# Editing a minibinder against an OmdA domain protein

The target is an OmdA domain containing protein from Actinomycetota. The surface covered by this 64-residue minibinder includes a polar stretch of strand and a helical face where nonpolar side chains lie among arginines and a glutamate.

Target sequence: MTENSPTSPLVLADLGAWREWLIANEHTSKGVWLLMAKKSVTSPTSLSYQDALEEALCGGWIDGQRRTFDATTFVQRFTPRRPRSNWSKRNVEIIGSLETDGRLRDRGRAEVRLAQHDGRWENAYPRQSEATVPDDLRDALAEAPAAQSAFDTLNRAERFTAMLPILTARTETTRARIIARLVDRLGEGNRD

Starting binder: MPSRISRRIIELGKKFKEENLGEESFLAHVKVFLILMDDEEFEKYLKKIASSDSSDAILNINLD

This is the structural model for those sequences.
């Protein structure tokens, strides 16, 4: 009997097997390393990452770490959502589709309600490709030409990384502090 | 003679590799951390993520 790990992942033949595993385990398990099929692969599993993620969301679970495994597969961590974990806008959209299809289980609905109650649903963060500069950061940069110039040198990944703590801040006070710090640091260009 | 910045960047890189996060994301985090954090804050962040196996913990540059 092999302990579940990135080097000894759970292998499930398909989506139906993953669904059955989640229904049996989603209330009690702390997580699992699951073997995923790369593009066009059907053996030893046909389970794609997208299908696995959607089914995980049905039970209030989420993806985590990914590890390489071999030429045709990789290993993906899935866990129950942790308290106060952030929601992506993409996952909010997926939940909408899952609700329409009647696929959400009680555990999944409970995680959605928690996120709605504490603001994580409203403040869900965008995909990197969809992230835009929020109005308050834009206004702060406009008042600081050196910071604006430095910000304009950042590539898309860097802008997203810098903006993410702003986008996910839970209070207006924290958000304003992070914005002010970013603008101040960008404008100085030289830190001790 | 390794600098404190070099050591912290190496530790961050080890965590990104351990978590199988991409090189572009790693380099973006390095740049943003050097902008946003002083030495003490960077150390605190590294200690915080050392006990986590969640990608969200690494992506969230929360000083609390």
């Amino acid at each position: 009997m092999t302990e579940n790990s990135p080097t000894s992942p759970l292998v499930l033949a398909d989506l139906g097997a993953w669904r059955e595993w989640l229904i049996a385990n989603e209330h009690t398990s702390k997580g699992v390393w699951l073997l995923m099929a790369k593009k066009s692969v059907t053996s030893p599993t046909s389970l794609s990452y997208q299908d696995a993620l959607e089914e995980a969301l049905c039970g209030g679970w989420i993806d985590g770490q990914r590890r390489t495994f071999d030429a045709t597969t990789f290993v993906q961590r899935f866990t129950p959502r942790r308290p106060r974990s952030n929601w992506s806008k993409r996952n909010v959209e997926i939940i909408g589709s899952l609700e329409t299809d009647g696929r959400l289980r009680d555990r999944g609905r409970a995680e959605v309600r928690l996120a709605q109650h504490d603001g994580r649903w409203e403040n869900a963060y965008p995909r990197q490709s969809e992230a835009t500069v929020p109005d308050d950061l834009r206004d702060a940069l406009a008042e600081a030409p050196a910071a604006q110039s430095a910000f304009d040198t950042l590539n898309r990944a860097e802008r997203f990384t810098a903006m993410l703590p702003i986008l996910t801040a839970r209070t207006e006070t924290t958000r304003a502090r992070i914005i002010a710090r970013l603008v101040d640091r960008l404008g100085e260009g030289n830190r001790d | 003679m390794p600098s404190r910045i070099s050591r912290r960047i190496i530790e961050l890189g080890k965590k990104f590799k351990e978590e199988n996060l991409g090189e572009e994301s790693f380099l973006a985090h390095v740049k943003v951390f050097l902008i946003l954090m002083d030495d003490e804050e960077f150390e605190k962040y590294l200690k915080k993520i050392a006990s986590s196996d969640s990608s969200d913990a690494i992506l969230n540059i929360n000083l609390d």

None of these binders was made or tested; all structures and outcomes are predictions. Each round edits the running best, initially the starting binder, and only improvements carry forward.

## Round 1: D53I

How would you describe the predicted impact of D53I on binding?

Result: Strongly negative, most likely. Binder loop residue D53 makes a backbone hydrogen bond with target Q65, and the variant has no reliable placement on the target. Branched, nonpolar isoleucine may disfavor the loop shape behind that bond.

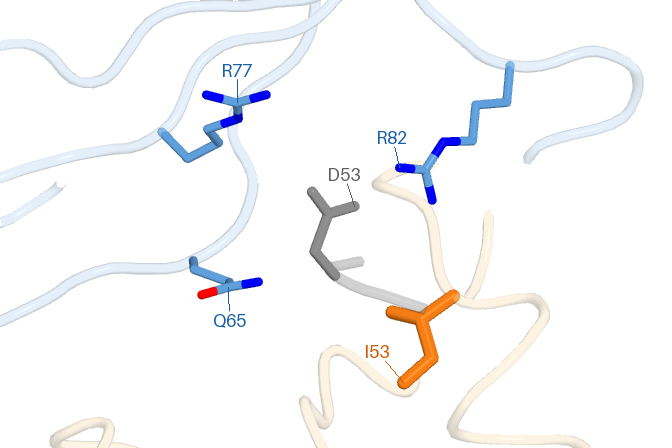
D53I overlaid on the earlier pose near target Q65, R77 and R82, with the old side chain gray, the new one orange and target residues blue. Throughout, dashed lines are the polar contacts of just the one model drawn; the text goes by what most predictions agree on, which may be fewer bonds.

## Round 2: N20W

Is N20W expected to hurt binding?

Result: Yes, predicted binding suffers. The binder's N20, in a loop, rests against target R66, whereas tryptophan leaves the binding arrangement uncertain. Its large ring may fit poorly beside the strand.

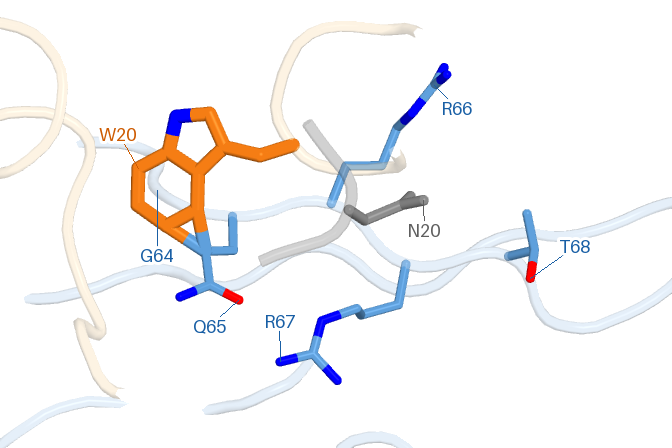
N20W beside target residues G64 through T68.

## Round 3: L36R

True or false: with L36R, the binder is predicted to bind less well than the running best.

Result: True, modelled binding is far weaker. L36, in binder helix 2, lies against target L182 and makes backbone hydrogen bonds with R181 and R185. No dependable complex emerges with arginine, which plausibly spoils the nonpolar contact and repels those target arginines.

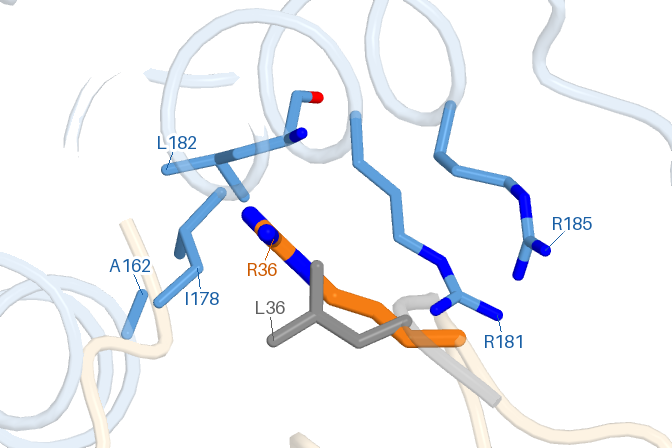
L36R overlaid on the earlier pose near target R181, L182 and R185.

## Round 4: S52D

What effect on binding would you expect from S52D?

Result: Negligible, most likely, so it is not kept. Binder loop residue S52 has no consistent partner, while aspartate forms a salt bridge with target R82. The attraction may only just repay the cost of stripping water from the charges.

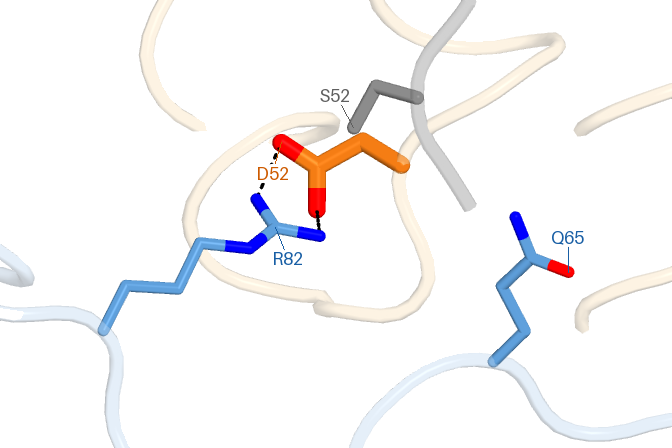
S52D with target Q65 and R82.

## Round 5: A28R + K31F

Does A28R + K31F harm predicted binding?

Result: Yes, it is predicted to suffer badly. In binder helix 2, A28 nestles against target A157 and E158, while K31 touches target L154 and forms a salt bridge with E158. The variant cannot be placed reliably. Crowding and a lost charge pair are both plausible, but this round cannot separate them.

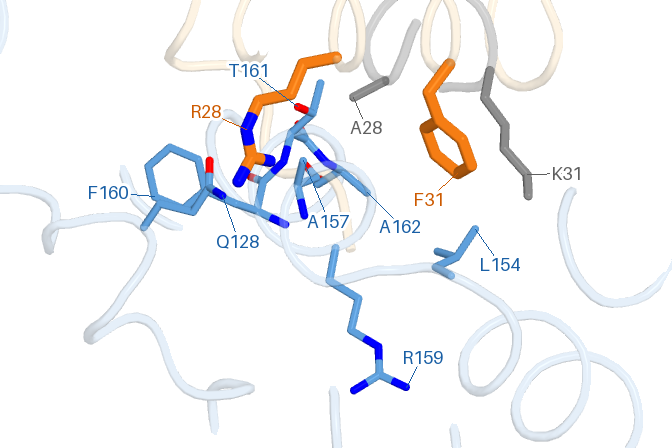
A28R + K31F overlaid on the earlier pose near target L154, A157 and T161.

## Round 6: K31I

True or false: K31I weakens modelled binding.

Result: True, the predicted loss is large. The variant's position is unresolved, but isoleucine cannot reproduce binder K31's salt bridge with target E158. A nonpolar group near target L154 is apparently no substitute.

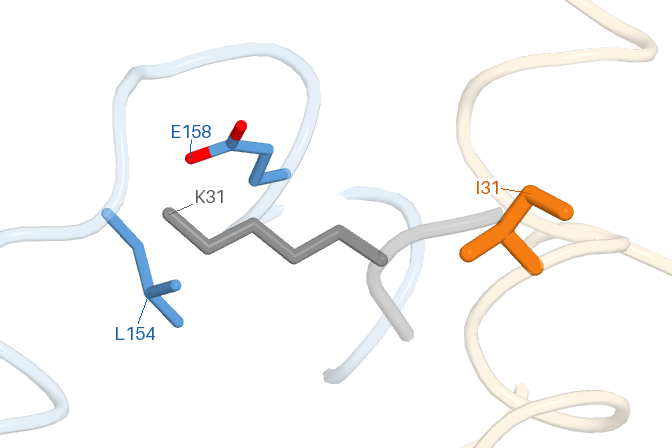
K31I overlaid on the earlier pose near target L154 and E158.

## Round 7: D38S + S55H

How is D38S + S55H likely to affect binding?

Result: Positively, by prediction, and both edits enter the running best. Binder loop position 38 only grazes target R185, before and after. In binder helix 4, S55 brushes target G64 and Q65, whereas histidine settles against G64. Its ring may cover the backbone that glycine leaves exposed, though neither edit is tried alone.

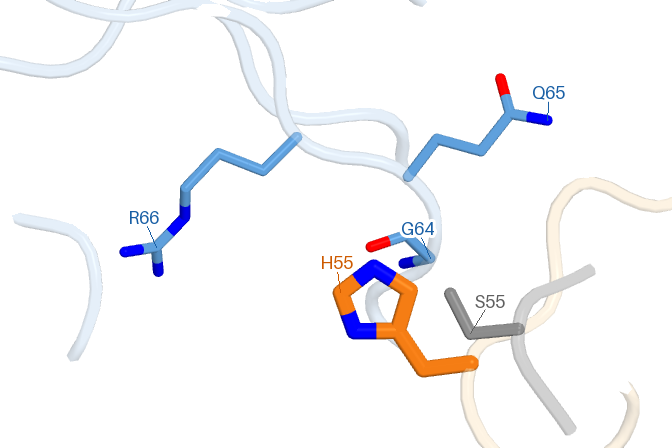
S55H with target G64, Q65 and R66.

## Round 8: M37Q

Would you expect M37Q to hurt binding?

Result: Yes, computed binding falls sharply. Binder loop residue M37 only skims target R181 and R185, yet glutamine leaves no trustworthy bound arrangement. Such light contacts do not explain the loss; methionine may help support the binder's own fold.

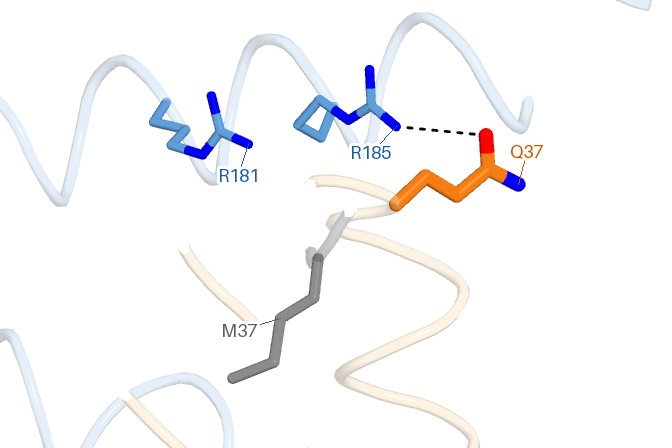
M37Q with target R181 and R185.

## Round 9: E18Q + L36Q

True or false: E18Q + L36Q lowers predicted affinity.

Result: True, predicted affinity is much lower. In the running best, E18 of helix 1 has a salt bridge and a backbone hydrogen bond with target R67. Binder L36 touches target L182 and R185 and has a backbone hydrogen bond with R181. The variant's contacts are uncertain, and losing either the charge or the nonpolar surface could be responsible.

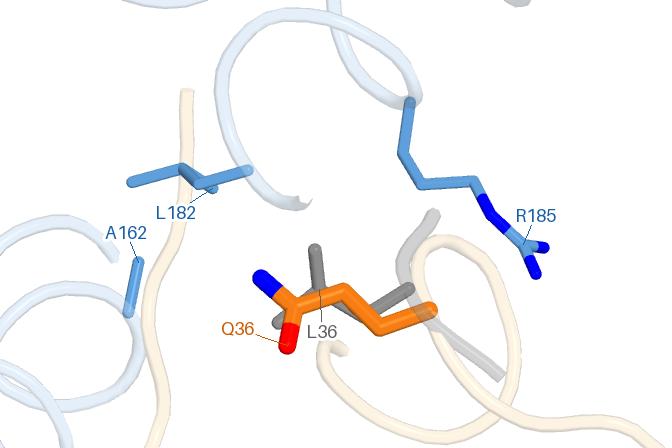
L36Q overlaid on the earlier pose near target A162, L182 and R185.

## Round 10: I35E

How would you rate the expected impact of I35E on binding?

Result: Very negative, most likely. I35, in binder helix 2, leans on target R185 and L186, and glutamate yields no convincing complex. It could in principle pair with the arginine, but a charge beside the leucine probably costs more.

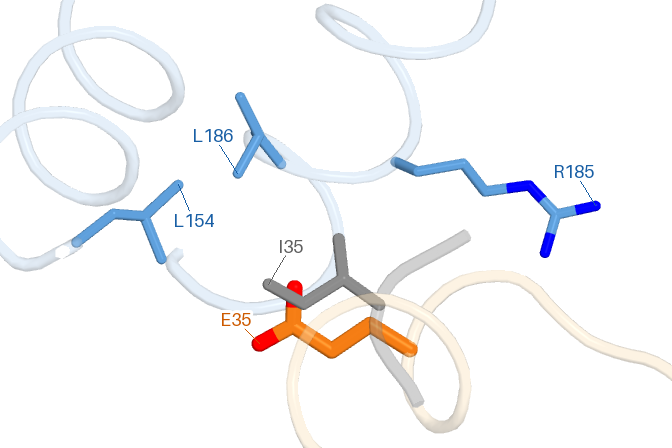
I35E overlaid on the earlier pose near target L154, R185 and L186.

## Round 11: K31I

With D38S + S55H in place, does K31I hurt modelled binding?

Result: Yes, the predicted loss is again large, with no settled placement. Binder K31 still meets target L154 and E158 in the running best, so the repeat supports a role for its salt bridge.

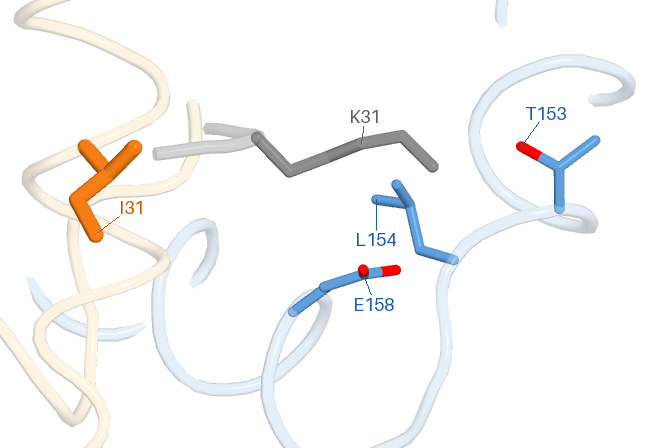
K31I overlaid on the earlier pose near target T153, L154 and E158.

## Round 12: E19F

True or false: with E19F, expected binding falls below that of the running best.

Result: False; it is predicted to bind far better, and becomes the running best. E19, in binder helix 1, touches and hydrogen bonds to target Q65 and forms a salt bridge with R67. Phenylalanine gives up the polar bonds and lies against target G64 and Q65, suggesting that this stretch of strand suits a broad, flat ring.

Other shifts may contribute. Binder E18 gains a backbone-to-backbone hydrogen bond with target R66, binder L36 reaches target L186, and binder H55 reaches target D63. Meanwhile, binder K31 leaves target L154, and binder I35 leaves target R185 and L186.

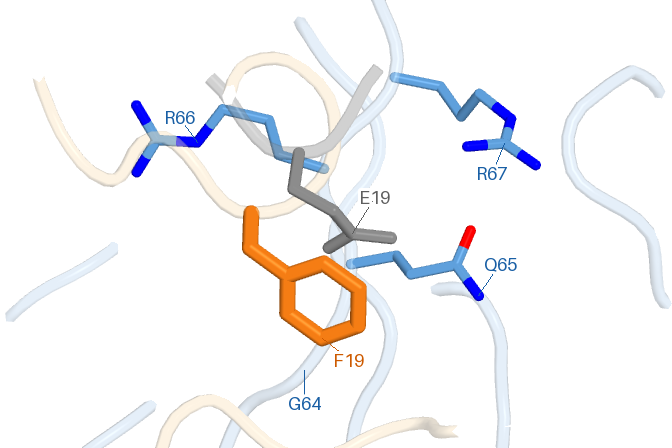
E19F beside target residues G64 through R67.

## Round 13: A28S + E41R

What is the likely impact of A28S + E41R on binding?

Result: Heavily negative, by prediction, with the binder's position left in doubt. Serine adds a hydroxyl where binder A28 meets target A157 and E158. E41, in binder helix 3, forms salt bridges with target R181 and R185, which arginine would tend to repel. Either edit could account for the loss.

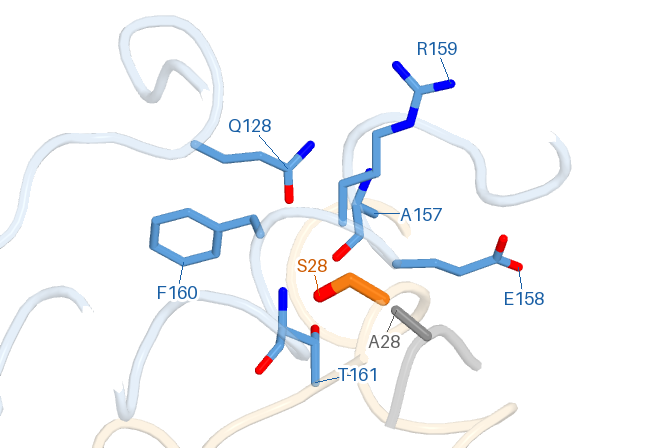
A28S overlaid on the earlier pose near target A157, E158 and T161.

## Round 14: H55D

Is H55D predicted to cost any binding strength?

Result: Yes, modelled binding weakens. Binder H55 rests on target D63 and G64, but aspartate keeps no lasting contact. It lacks the ring's reach and may be repelled by D63.

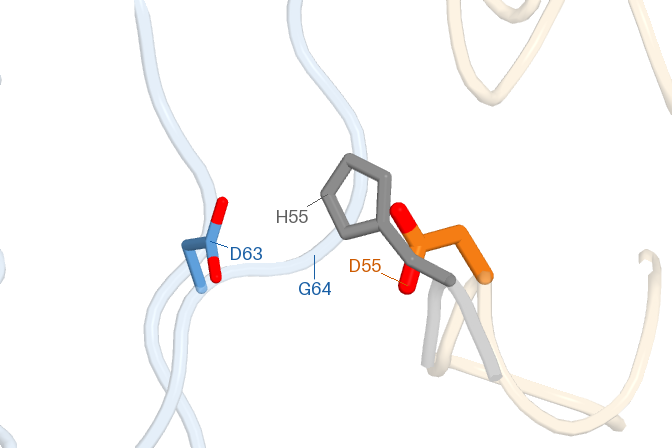
H55D with target D63 and G64.

## Round 15: E18K + K31S

True or false: E18K + K31S reduces computed affinity.

Result: True, computed affinity drops steeply, and no clear binding mode emerges. Binder E18 now bonds to target R66 through its backbone, which lysine could retain, although it brings positive charge near target arginines. K31S removes the charge that pairs with target E158. That fits the K31I results, but neither edit is isolated here.

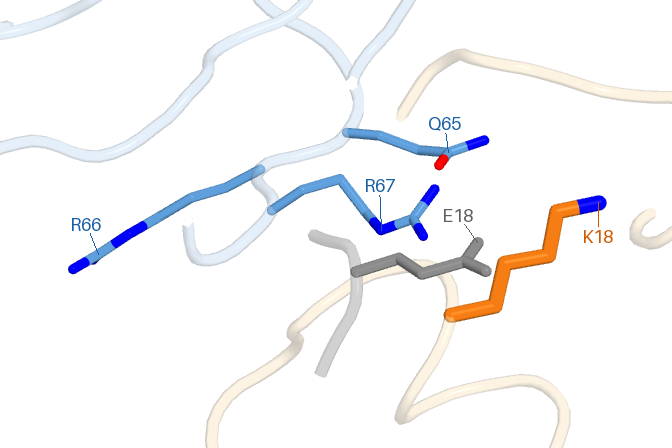
E18K with target Q65, R66 and R67.

## Round 16: M37S + D64L

How would you expect M37S + D64L to affect binding?

Result: Very unfavorably, most likely. Binder M37 now lies against target R181, a contact serine loses. The binder's terminal D64 has a salt bridge with target R177; leucine instead makes a backbone hydrogen bond there and touches target I178 and R181.

Elsewhere, binder S52 gains a backbone hydrogen bond with target Q65, and binder D53 a salt bridge with target R77. However, binder L36, E41 and H55 lose their links to target L186, R185 and D63, respectively. The new contacts apparently fail to compensate, and each edit's share is unknown.

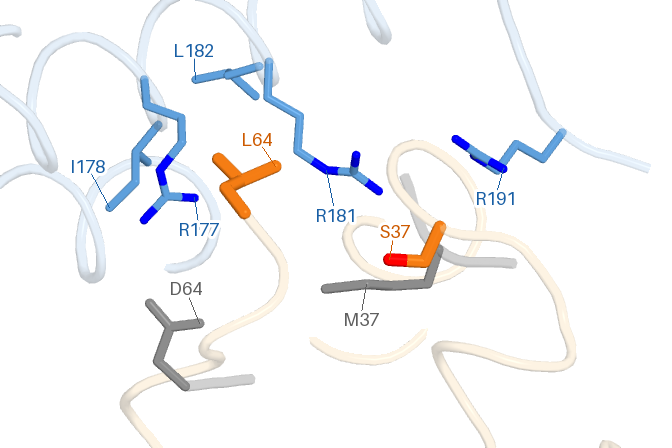
M37S + D64L near target R177, I178 and R181, with the old binder overlaid on the new pose.

## Round 17: K15M

Does K15M hurt predicted binding?

Result: Yes, it is predicted to suffer. Neither side chain at this position in binder helix 1 holds a target contact, so the effect may be indirect. Binder L36 gains a backbone hydrogen bond with target R181 but leaves L186, and binder H55 parts from target D63 and G64.

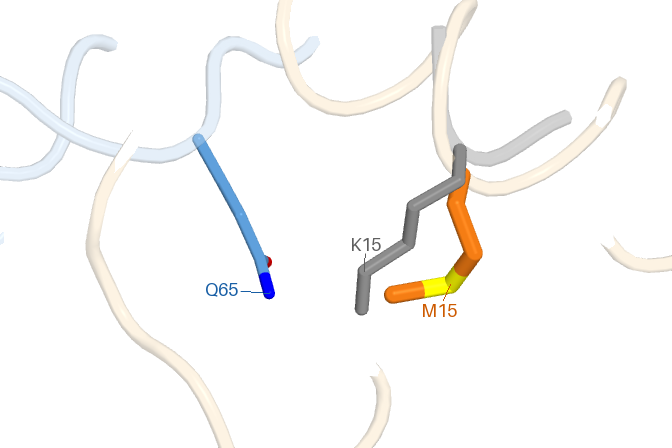
K15M with target Q65.

## What this target wants from a binder

The best design overall carries E19F + D38S + S55H. It is predicted to bind far better than the start, and its interface is modelled with confidence.

Final binder: MPSRISRRIIELGKKFKEFNLGEESFLAHVKVFLILMSDEEFEKYLKKIASSDSHDAILNINLD

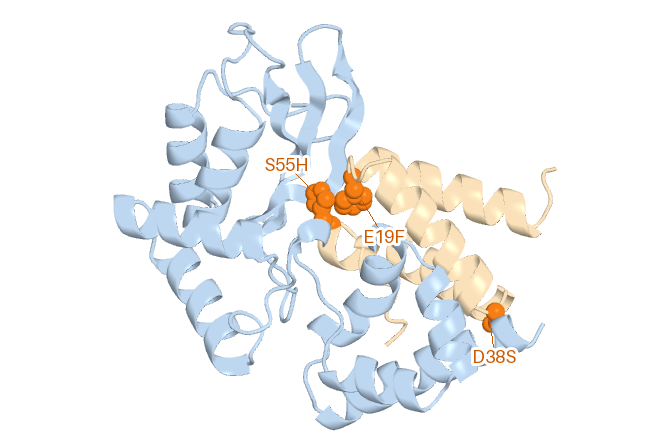
The whole final complex, with the target pale blue, the binder pale orange and the E19F, D38S and S55H side chains as orange spheres.

Along the target strand from D63 to R66, the predictions favor rings near G64: phenylalanine at binder position 19 most clearly, and histidine over aspartate at 55. In the nearby binder loops, they prefer the small, polar N20 and D53 to tryptophan and isoleucine, respectively.

On the target's helical face, they favor positive binder K31 opposite target E158, and nonpolar binder I35, L36 and M37 near target R181 to L186, although I35 has no steady contact in the final complex. A small binder A28 and an acidic binder E41 also look worth keeping, on evidence from paired edits only.

The predictions argue against removing the charge at binder position 31, putting polar or charged side chains at 35 to 37, or assuming that a residue without target contacts, such as binder K15, is free to change.